# Substitutions in a minibinder against an EthD family reductase

The binder covers a stretch of the target where helices and loops lie beside β-strands. Leucine, isoleucine, methionine and proline side chains make much of this surface hydrophobic, with polar and charged groups among them. The target is an EthD family reductase from Alkalihalobacterium, possibly a single domain of it, and the binder is a 68-residue minibinder with three helices.

Target sequence: MAKLLVVYDQPTNKEGFDAHYFGTHIPLAEKLPNVKSVQANRVLGVQNSDLNPYLVVQIEFDNMEELNQNMGSPQGKELTADGKNLMEFISKPPTIMIVD

Starting binder sequence: SAEDSYGLAEYILGHYVVDEEQFERNERFFERLIRNLAEAGVDPEFVRSLREAAEEVLAELRRELEEQ

In silico complex, binder last:
Amino acid sequence: MAKLLVVYDQPTNKEGFDAHYFGTHIPLAEKLPNVKSVQANRVLGVQNSDLNPYLVVQIEFDNMEELNQNMGSPQGKELTADGKNLMEFISKPPTIMIVD
Amino acid sequence: SAEDSYGLAEYILGHYVVDEEQFERNERFFERLIRNLAEAGVDPEFVRSLREAAEEVLAELRRELEEQ
């Protein structure tokens, strides 16, 4: 099991972020050839942290080799490139974590 | 393929690189990731290929930063 965990802080433009993320970015992630799941959840509360997160996204793969292969696929490169389009709606890059 | 070997390296090392500070943060993250994968017993050949891919990705990113 290997997961990409991506945390977006509060967007500078929530409406633009939501429209692009769910209308374009998530569909690109779902096109990954061997992705097990894609989940996106709004953050409803944070305790004991100075972070102000907005959305937590989890992309699940069978293992690290599958994660690497999927991100290197044509679909994965398209997904990565779309990250630049999200920069219009956010003030800083998302935090990424790789977890088992 | 060789392209498949680059996937994670490109994603991590290229993560929102807009200046030297972000570039260095991405490098530190990648170095820690490689170490953790090796300690977790991930296939040594995969770890080696990921490290090799990173060298090429880092070289490309450095050229891009210099052009800014």
């Amino acid at each position: 099991m290997a997961k990409l965990l991506v945390v977006y802080d509060q967007p500078t433009n929530k409406e633009g972020f939501d429209a692009h993320y769910f209308g374009t970015h998530i569909p690109l992630a779902e096109k990954l050839p061997n992705v097990k799941s894609v989940q996106a959840n709004r953050v409803l509360g944070v305790q004991n942290s100075d972070l102000n997160p907005y959305l937590v996204v989890q992309i699940e793969f069978d293992n690290m080799e599958e994660l690497n292969q999927n991100m290197g696929s044509p679909q994965g490169k398209e997904l990565t490139a779309d990250g630049k389009n999200l920069m219009e709606f956010i003030s800083k890059p998302p935090t990424i974590m790789i977890v088992d | 393929s060789a392209e498949d070997s680059y996937g994670l390296a490109e994603y991590i090392l290229g993560h929102y690189v807009v200046d030297e500070e972000q570039f260095e943060r991405n490098e530190r993250f990648f170095e820690r990731l490689i170490r953790n994968l090796a300690e977790a017993g991930v296939d040594p050949e995969f770890v080696r290929s990921l490290r090799e891919a990173a060298e090429e990705v880092l070289a490309e990113l450095r050229r891009e930063l210099e052009e800014q």

Every structure and binding outcome here is computed, and none is measured. Each variant is made from the running best and compared with it, beginning with the starting binder.

## p.Leu37Arg

Under the p.Leu37Arg variant, interaction with the target is predicted to be disfavoured. Leu37, in the binder's second helix, packs against the target's Met64. With arginine there, the complex cannot be modelled with confidence. A long, charged side chain is probably a poor partner for methionine, so leucine stays.

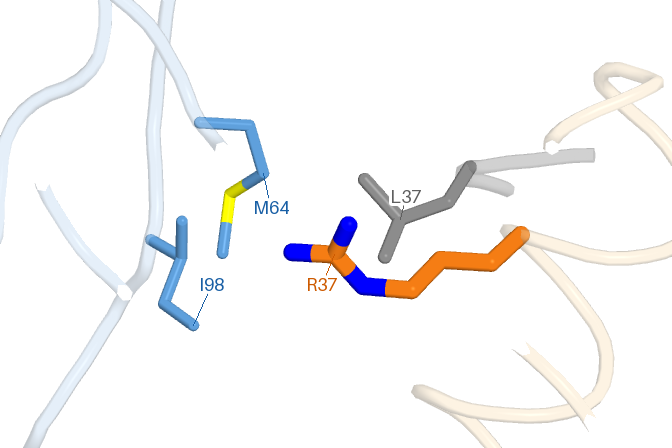
Close-up of p.Leu37Arg with target Met64 and Ile98, showing the old side chain in gray, the new one in orange and the target's residues in blue. Throughout, dashed lines are the polar contacts of just the one model drawn; the text counts only contacts that most of the models share.

## p.Tyr11Arg

The p.Tyr11Arg variant is built from the running best and is predicted to be the weaker binder. Tyr11, in the binder's first helix, lies against the target's Leu4, Met71, Thr80 and Ile96. The arginine variant has no reliable placement. Arginine has the reach, but it lacks the broad ring that seems to suit these mostly nonpolar neighbours. Tyrosine is kept.

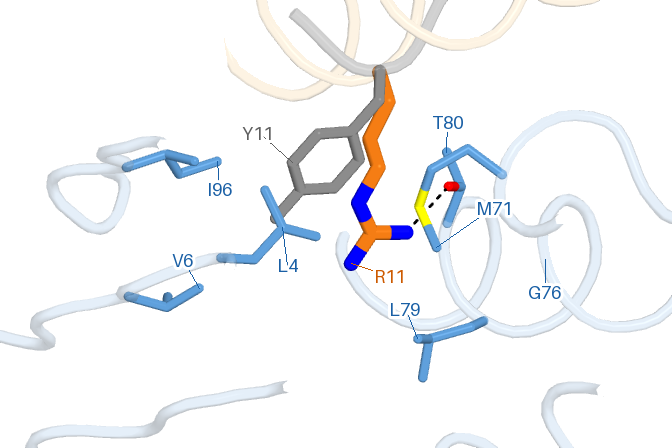
p.Tyr11Arg with target Leu4, Val6, Met71, Gly76, Leu79, Thr80 and Ile96.

## p.Glu10Ser

Should p.Glu10Ser be adopted, the target is expected to be held about equally tightly. Glu10, also in the first helix, only grazes the target's Lys77, and serine makes no lasting contact. Opposite charges can attract, but this glancing encounter appears to contribute little. The running best is unchanged.

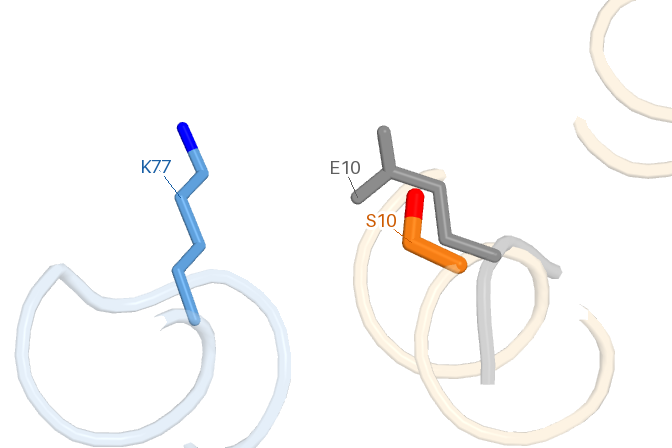
p.Glu10Ser beside target Lys77.

## p.Leu8Asn

The likely effect of p.Leu8Asn is that modelled binding gets weaker. Leu8, in the binder's first helix, packs against the target's Leu67, Asn68 and Ile98, and forms a backbone hydrogen bond with Asn68. Asparagine leaves the binding mode uncertain. Although close to leucine in size, its amide prefers water or hydrogen-bond partners, which nonpolar neighbours cannot supply. Leucine stays.

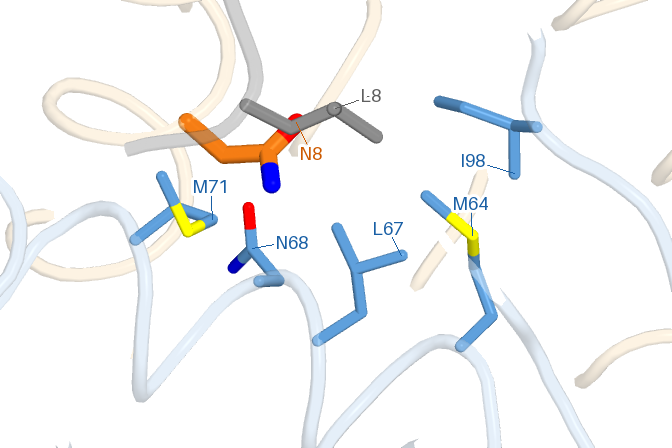
p.Leu8Asn with target Met64, Leu67, Asn68, Met71 and Ile98.

## p.Tyr11Met

Computed results for p.Tyr11Met suggest poorer binding to the target. Methionine replaces the binder ring that rests on the target's Leu4, Met71, Thr80 and Ile96, and no dependable arrangement emerges. Since methionine is nonpolar, hydrophobicity alone seems insufficient here, and the ring's shape or rigidity may matter. The substitution is dropped.

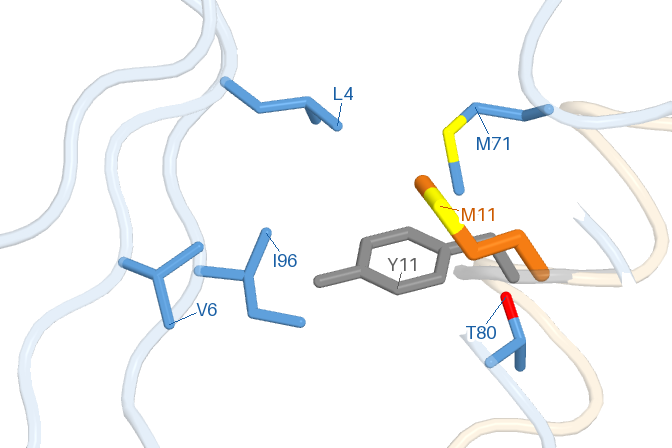
p.Tyr11Met with target Leu4, Val6, Met71, Thr80 and Ile96.

## p.His15Pro

Under the p.His15Pro variant, interaction with the target is predicted to be strongly favoured. His15, in the loop after the binder's first helix, packs against the target's Pro94 and Ile96. With proline the binder shifts, and this position rests on the target helix bearing Gly83, Lys84 and Met87.

Binder Glu10 now reaches target Thr80, and binder Tyr11 reaches target Leu79. In exchange, binder Leu8 stops packing against target Asn68, binder Phe29 leaves target Ile98, and binder Tyr16 loses its hydrogen bond to the backbone of target Gly83.

Proline restricts the backbone and offers a compact nonpolar ring, which can approach a helix closely where glycine leaves room. Either property may help, though the gain could also come from the wider repositioning. This variant becomes the running best.

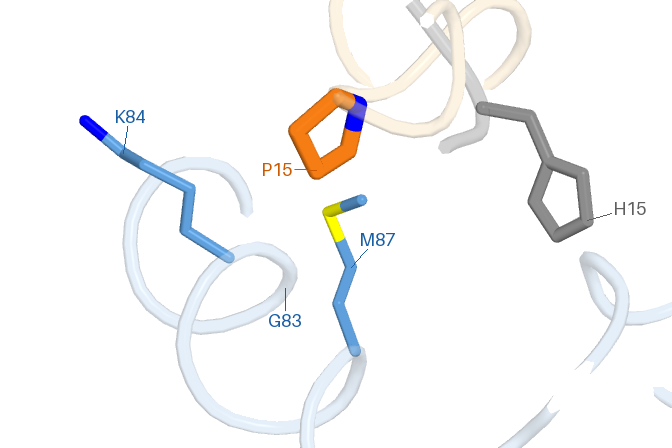
p.His15Pro with target Gly83, Lys84 and Met87, the old binder laid onto the new pose.

## p.Leu8Ala

Built from the new running best, p.Leu8Ala is predicted to be much the weaker binder. After the shift, binder Leu8 packs against the target's Leu67 and Met71, whereas alanine touches only Asn68. Binder Asp4 trades its backbone hydrogen bond with target Asn68 for packing against Asn68 and Gln69. Binder Phe46 gains target Glu65, and binder Tyr11 loses target Ile96. A methyl group is probably too small to replace leucine's hydrophobic contact, so leucine remains.

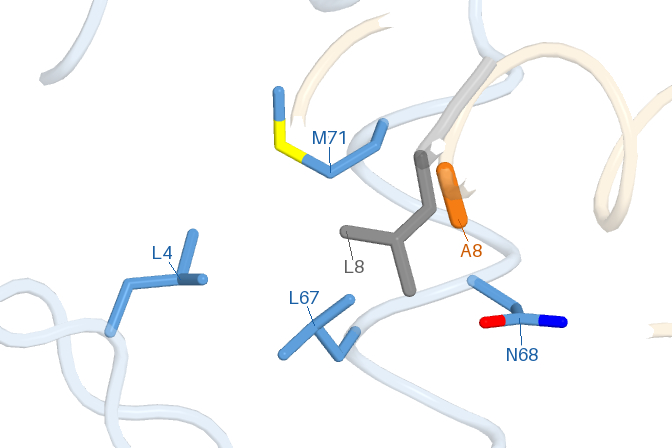
p.Leu8Ala with target Leu4, Leu67, Asn68 and Met71.

## p.Pro15Ser

Should p.Pro15Ser be adopted, the target is expected to be held far more weakly. Binder Pro15 sits on the target's Gly83, Lys84 and Met87, while serine finds no stable partner.

The binder's first helix also resettles. Its Gly7 and Leu8 gain backbone hydrogen bonds to target Asn68, while its Ser5 loses a hydrogen bond to that residue. Binder Leu8 swaps target Met71 for Ile98, and binder Glu10 leaves target Thr80. Proline's advantage therefore seems to come from its own ring or stiffness, since simply removing histidine does not reproduce it. Proline is retained.

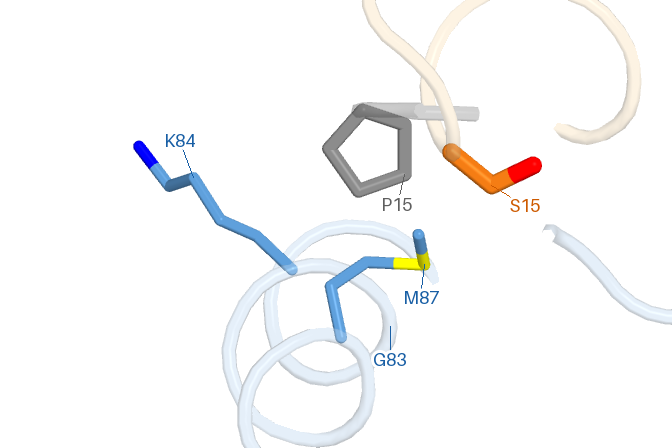
p.Pro15Ser with target Gly83, Lys84 and Met87.

## p.Leu8His

The likely effect of p.Leu8His is that predicted binding gets much weaker. The binder leucine lying against the target's Leu67 and Met71 gives way to a flat, polar ring, and the binder's position becomes uncertain. Histidine restores the bulk that alanine lacks, but apparently with unsuitable shape or polarity. It is not carried forward.

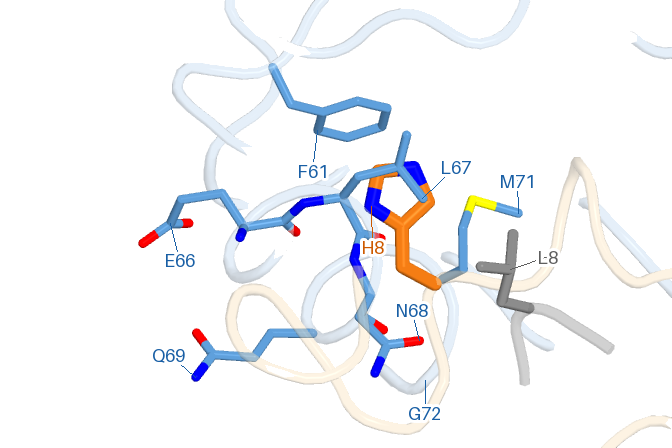
p.Leu8His laid onto the earlier design's pose, with target Phe61, Glu66, Leu67, Asn68, Gln69, Met71 and Gly72.

## p.Phe46Met

Modelling p.Phe46Met suggests better binding to the target. Phe46, in the binder's third helix, packs against the target's Met64 and Asn68. Methionine keeps both and adds Glu65. Binder Leu37 and Val42 also come to rest on target Met64, and binder Leu8 regains target Asn68. The contacts of binder Glu10 with target Thr80 and binder Tyr11 with target Leu79 are lost.

A slimmer, flexible side chain may follow this helical surface better than a rigid ring, letting its neighbours close around the target's Met64. The variant becomes the running best, carrying both Pro15 and Met46.

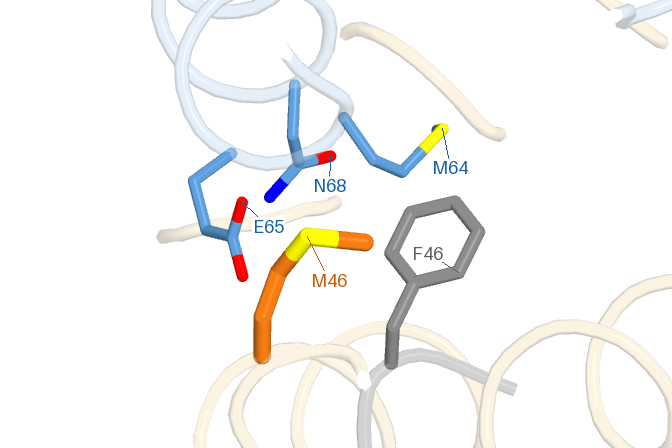
p.Phe46Met with target Met64, Glu65 and Asn68.

## p.Arg25Glu

Under the p.Arg25Glu variant, interaction with the target is predicted to be strongly disfavoured. Position 25 lies in the binder's second helix, and neither side chain makes sustained contact with the target. Elsewhere, binder Asp43 comes close to target Glu65, bringing negative charges together. The contacts do not readily explain so large a loss, though the charge reversal might disturb the binder's own structure. Arginine stays.

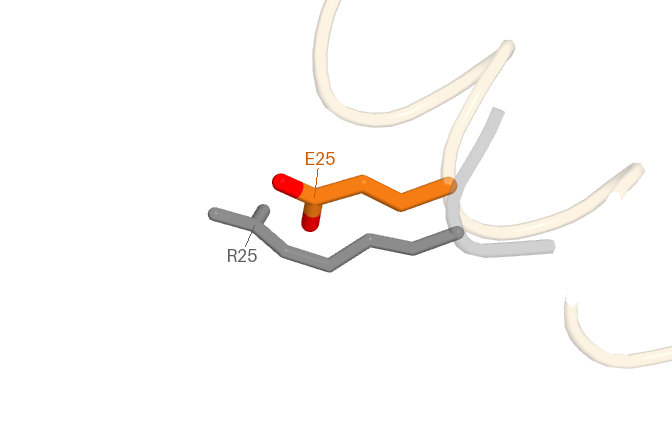
p.Arg25Glu, with no target residue near enough to be drawn.

## p.Ile12Leu

The p.Ile12Leu variant, made from the running best, is predicted to be the weaker binder. Ile12, in the binder's first helix, just brushes the target's Ile96 and Ile98. Leucine packs more fully against Ile98, but binder Pro15 loses target Lys84 and Met87, and binder Asp43 approaches the like-charged target Glu65. Moving the side chain's branch point may buy a local contact at the expense of the overall fit. Isoleucine is kept.

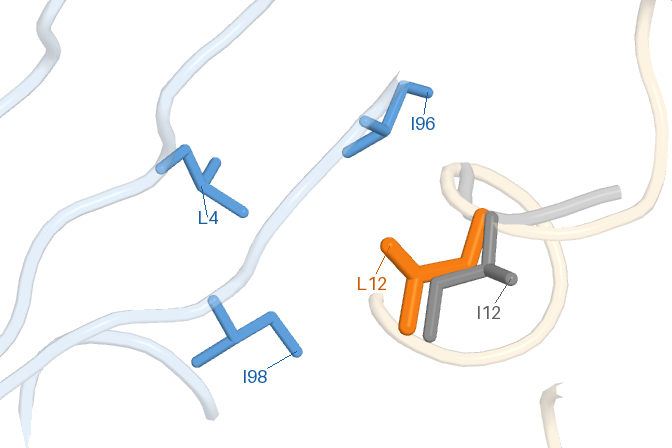
p.Ile12Leu with target Leu4, Ile96 and Ile98.

## p.Glu67Ala

Should p.Glu67Ala be adopted, the target is expected to be held about as tightly as before. Glu67 is near the end of the binder's third helix, and neither it nor alanine engages the target consistently. The charge appears dispensable here, and the running best stays as it is.

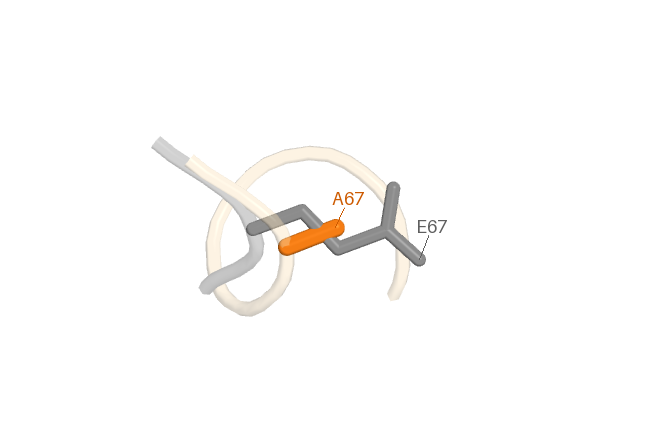
p.Glu67Ala, with no target residue within drawing range.

## p.Leu8Glu

The likely effect of p.Leu8Glu is that computed binding gets far weaker. Binder Leu8 now packs against the target's Leu67, Asn68 and Met71, and glutamate yields no trustworthy model of the complex. Stripping water from a carboxylate is costly, and none of these residues offers a positive charge in return, which may explain the loss. Leucine remains.

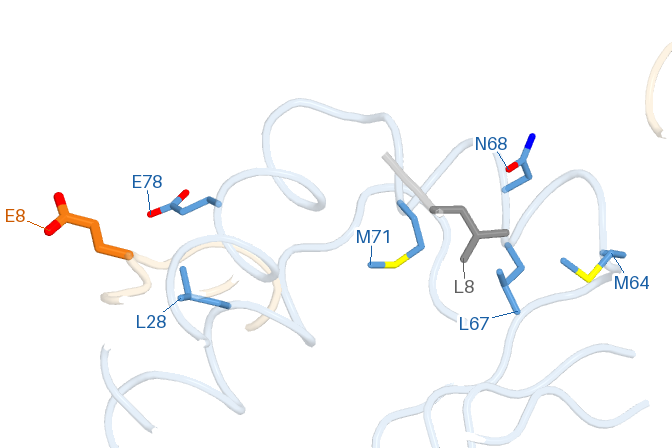
p.Leu8Glu laid onto the earlier design's pose, with target Leu28, Met64, Leu67, Asn68, Met71 and Glu78.

## p.Leu8His with Met46 present

Modelling p.Leu8His on the current running best suggests much poorer binding to the target. Binder Leu8's packing against the target's Leu67, Asn68 and Met71 gives way to an uncertain placement. Met46 evidently does not make histidine acceptable. Together with asparagine, alanine and glutamate, this points to a need for both bulk and nonpolar character, and leucine is kept.

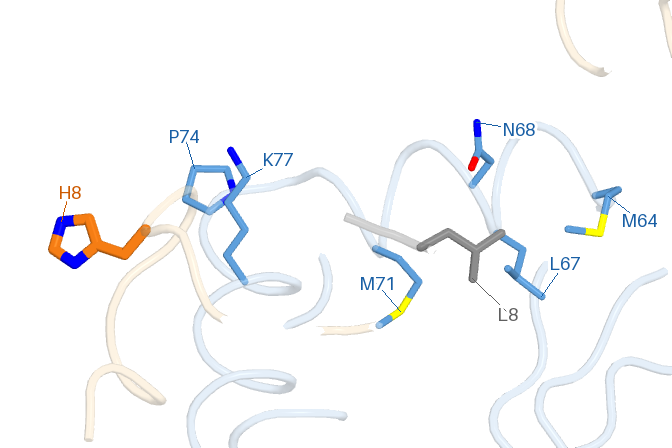
p.Leu8His laid onto the earlier design's pose, with target Met64, Leu67, Asn68, Met71, Pro74 and Lys77.

## p.Tyr11Leu

Under the p.Tyr11Leu variant, interaction with the target is predicted to be heavily disfavoured. Leucine keeps binder Tyr11's contacts with the target's Leu4, Met71 and Thr80 but misses Ile96. Binder Pro15 also comes away from target Gly83, Lys84 and Met87, and binder Asp43 nears the negative charge of target Glu65. The aromatic ring may both span this patch and position the following loop. Tyrosine stays.

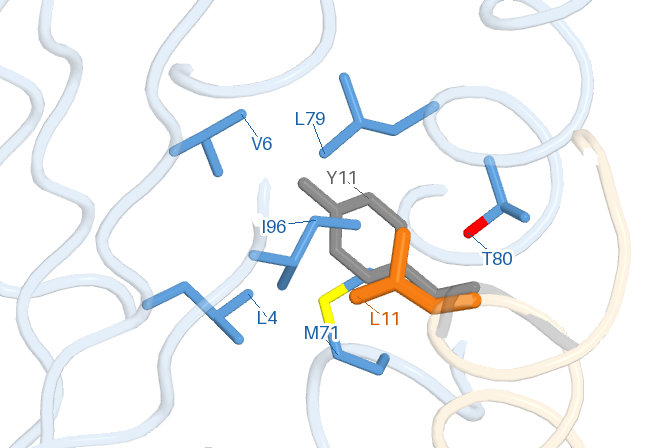
p.Tyr11Leu with target Leu4, Val6, Met71, Leu79, Thr80 and Ile96.

## p.Tyr11Ile

Derived from the running best, p.Tyr11Ile is predicted to be by far the weaker binder. Binder Tyr11 spans the target's Leu4, Met71, Thr80 and Ile96, whereas isoleucine gives no convincing placement. Like arginine, methionine and leucine, it lacks a broad, flat ring, which is the simplest shared explanation. The tyrosine hydroxyl's role is not tested separately. The substitution is discarded.

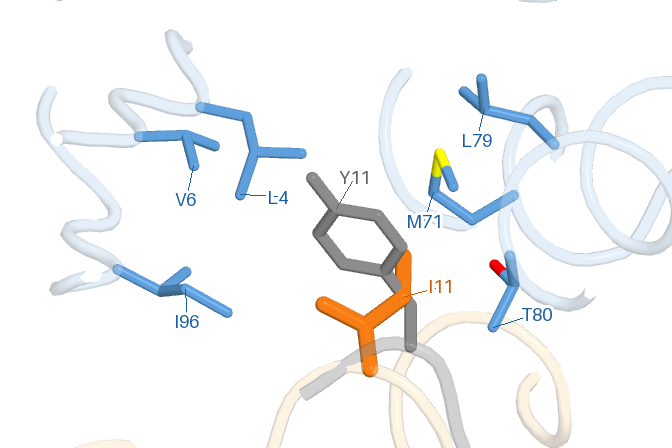
p.Tyr11Ile with target Leu4, Val6, Met71, Leu79, Thr80 and Ile96.

## p.Leu37Arg with Pro15 and Met46 present

Should p.Leu37Arg be adopted in this background, the target is expected to be held much more weakly. Binder Leu37 packs against the target's Met64, alongside binder Val42 and Met46. Arginine again leaves the complex poorly defined, plausibly because it brings charge into a hydrophobic cluster. Leucine is retained.

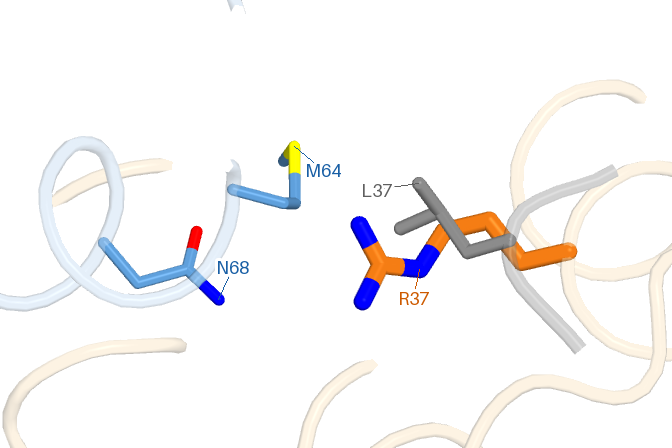
p.Leu37Arg with target Met64 and Asn68.

## What the predictions favour against this target

The best design overall is p.His15Pro/p.Phe46Met. It is predicted to bind far better than the starting binder, and its interface is modelled with confidence.

Final binder sequence: SAEDSYGLAEYILGPYVVDEEQFERNERFFERLIRNLAEAGVDPEMVRSLREAAEEVLAELRRELEEQ

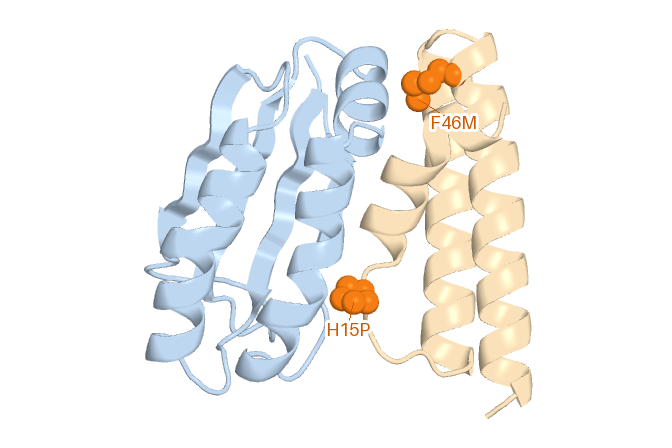
The whole final complex, with the target in pale blue, the binder in pale orange and the side chains that differ from the start as orange spheres.

In the binder's first helix, the predictions favour a sizeable aliphatic side chain at position 8, where leucine meets the target's Leu67, Asn68 and Met71. At position 11 they favour tyrosine, whose ring spans the target's Leu4, Met71, Thr80 and Ile96. Isoleucine is preferred to leucine at binder position 12.

In the following loop, proline is favoured at position 15, against the target's Gly83, Lys84 and Met87. Binder Tyr16 continues that contact over the target's Met87, Pro93 and Pro94.

Around the target's Met64, the models favour nonpolar packing from binder Leu37, Val42 and a flexible Met46. Binder Leu33 covers target Ile98, binder Ser5 hydrogen-bonds to target Asn68, and binder Asp43 forms a backbone hydrogen bond with target Glu65. Alternatives to Ser5, Tyr16, Leu33, Val42 and Asp43 are untested.

The predictions argue against small, polar or charged side chains at binder position 8, non-aromatic ones at 11, serine or histidine at 15, and arginine at 37. They also disfavour glutamate at 25, despite its lack of target contact. Closeness between the negative charges of binder Asp43 and target Glu65 recurs in variants predicted to be weaker, though it is not shown to be the cause. Serine at binder position 10 and alanine at 67 appear tolerated, with no predicted gain.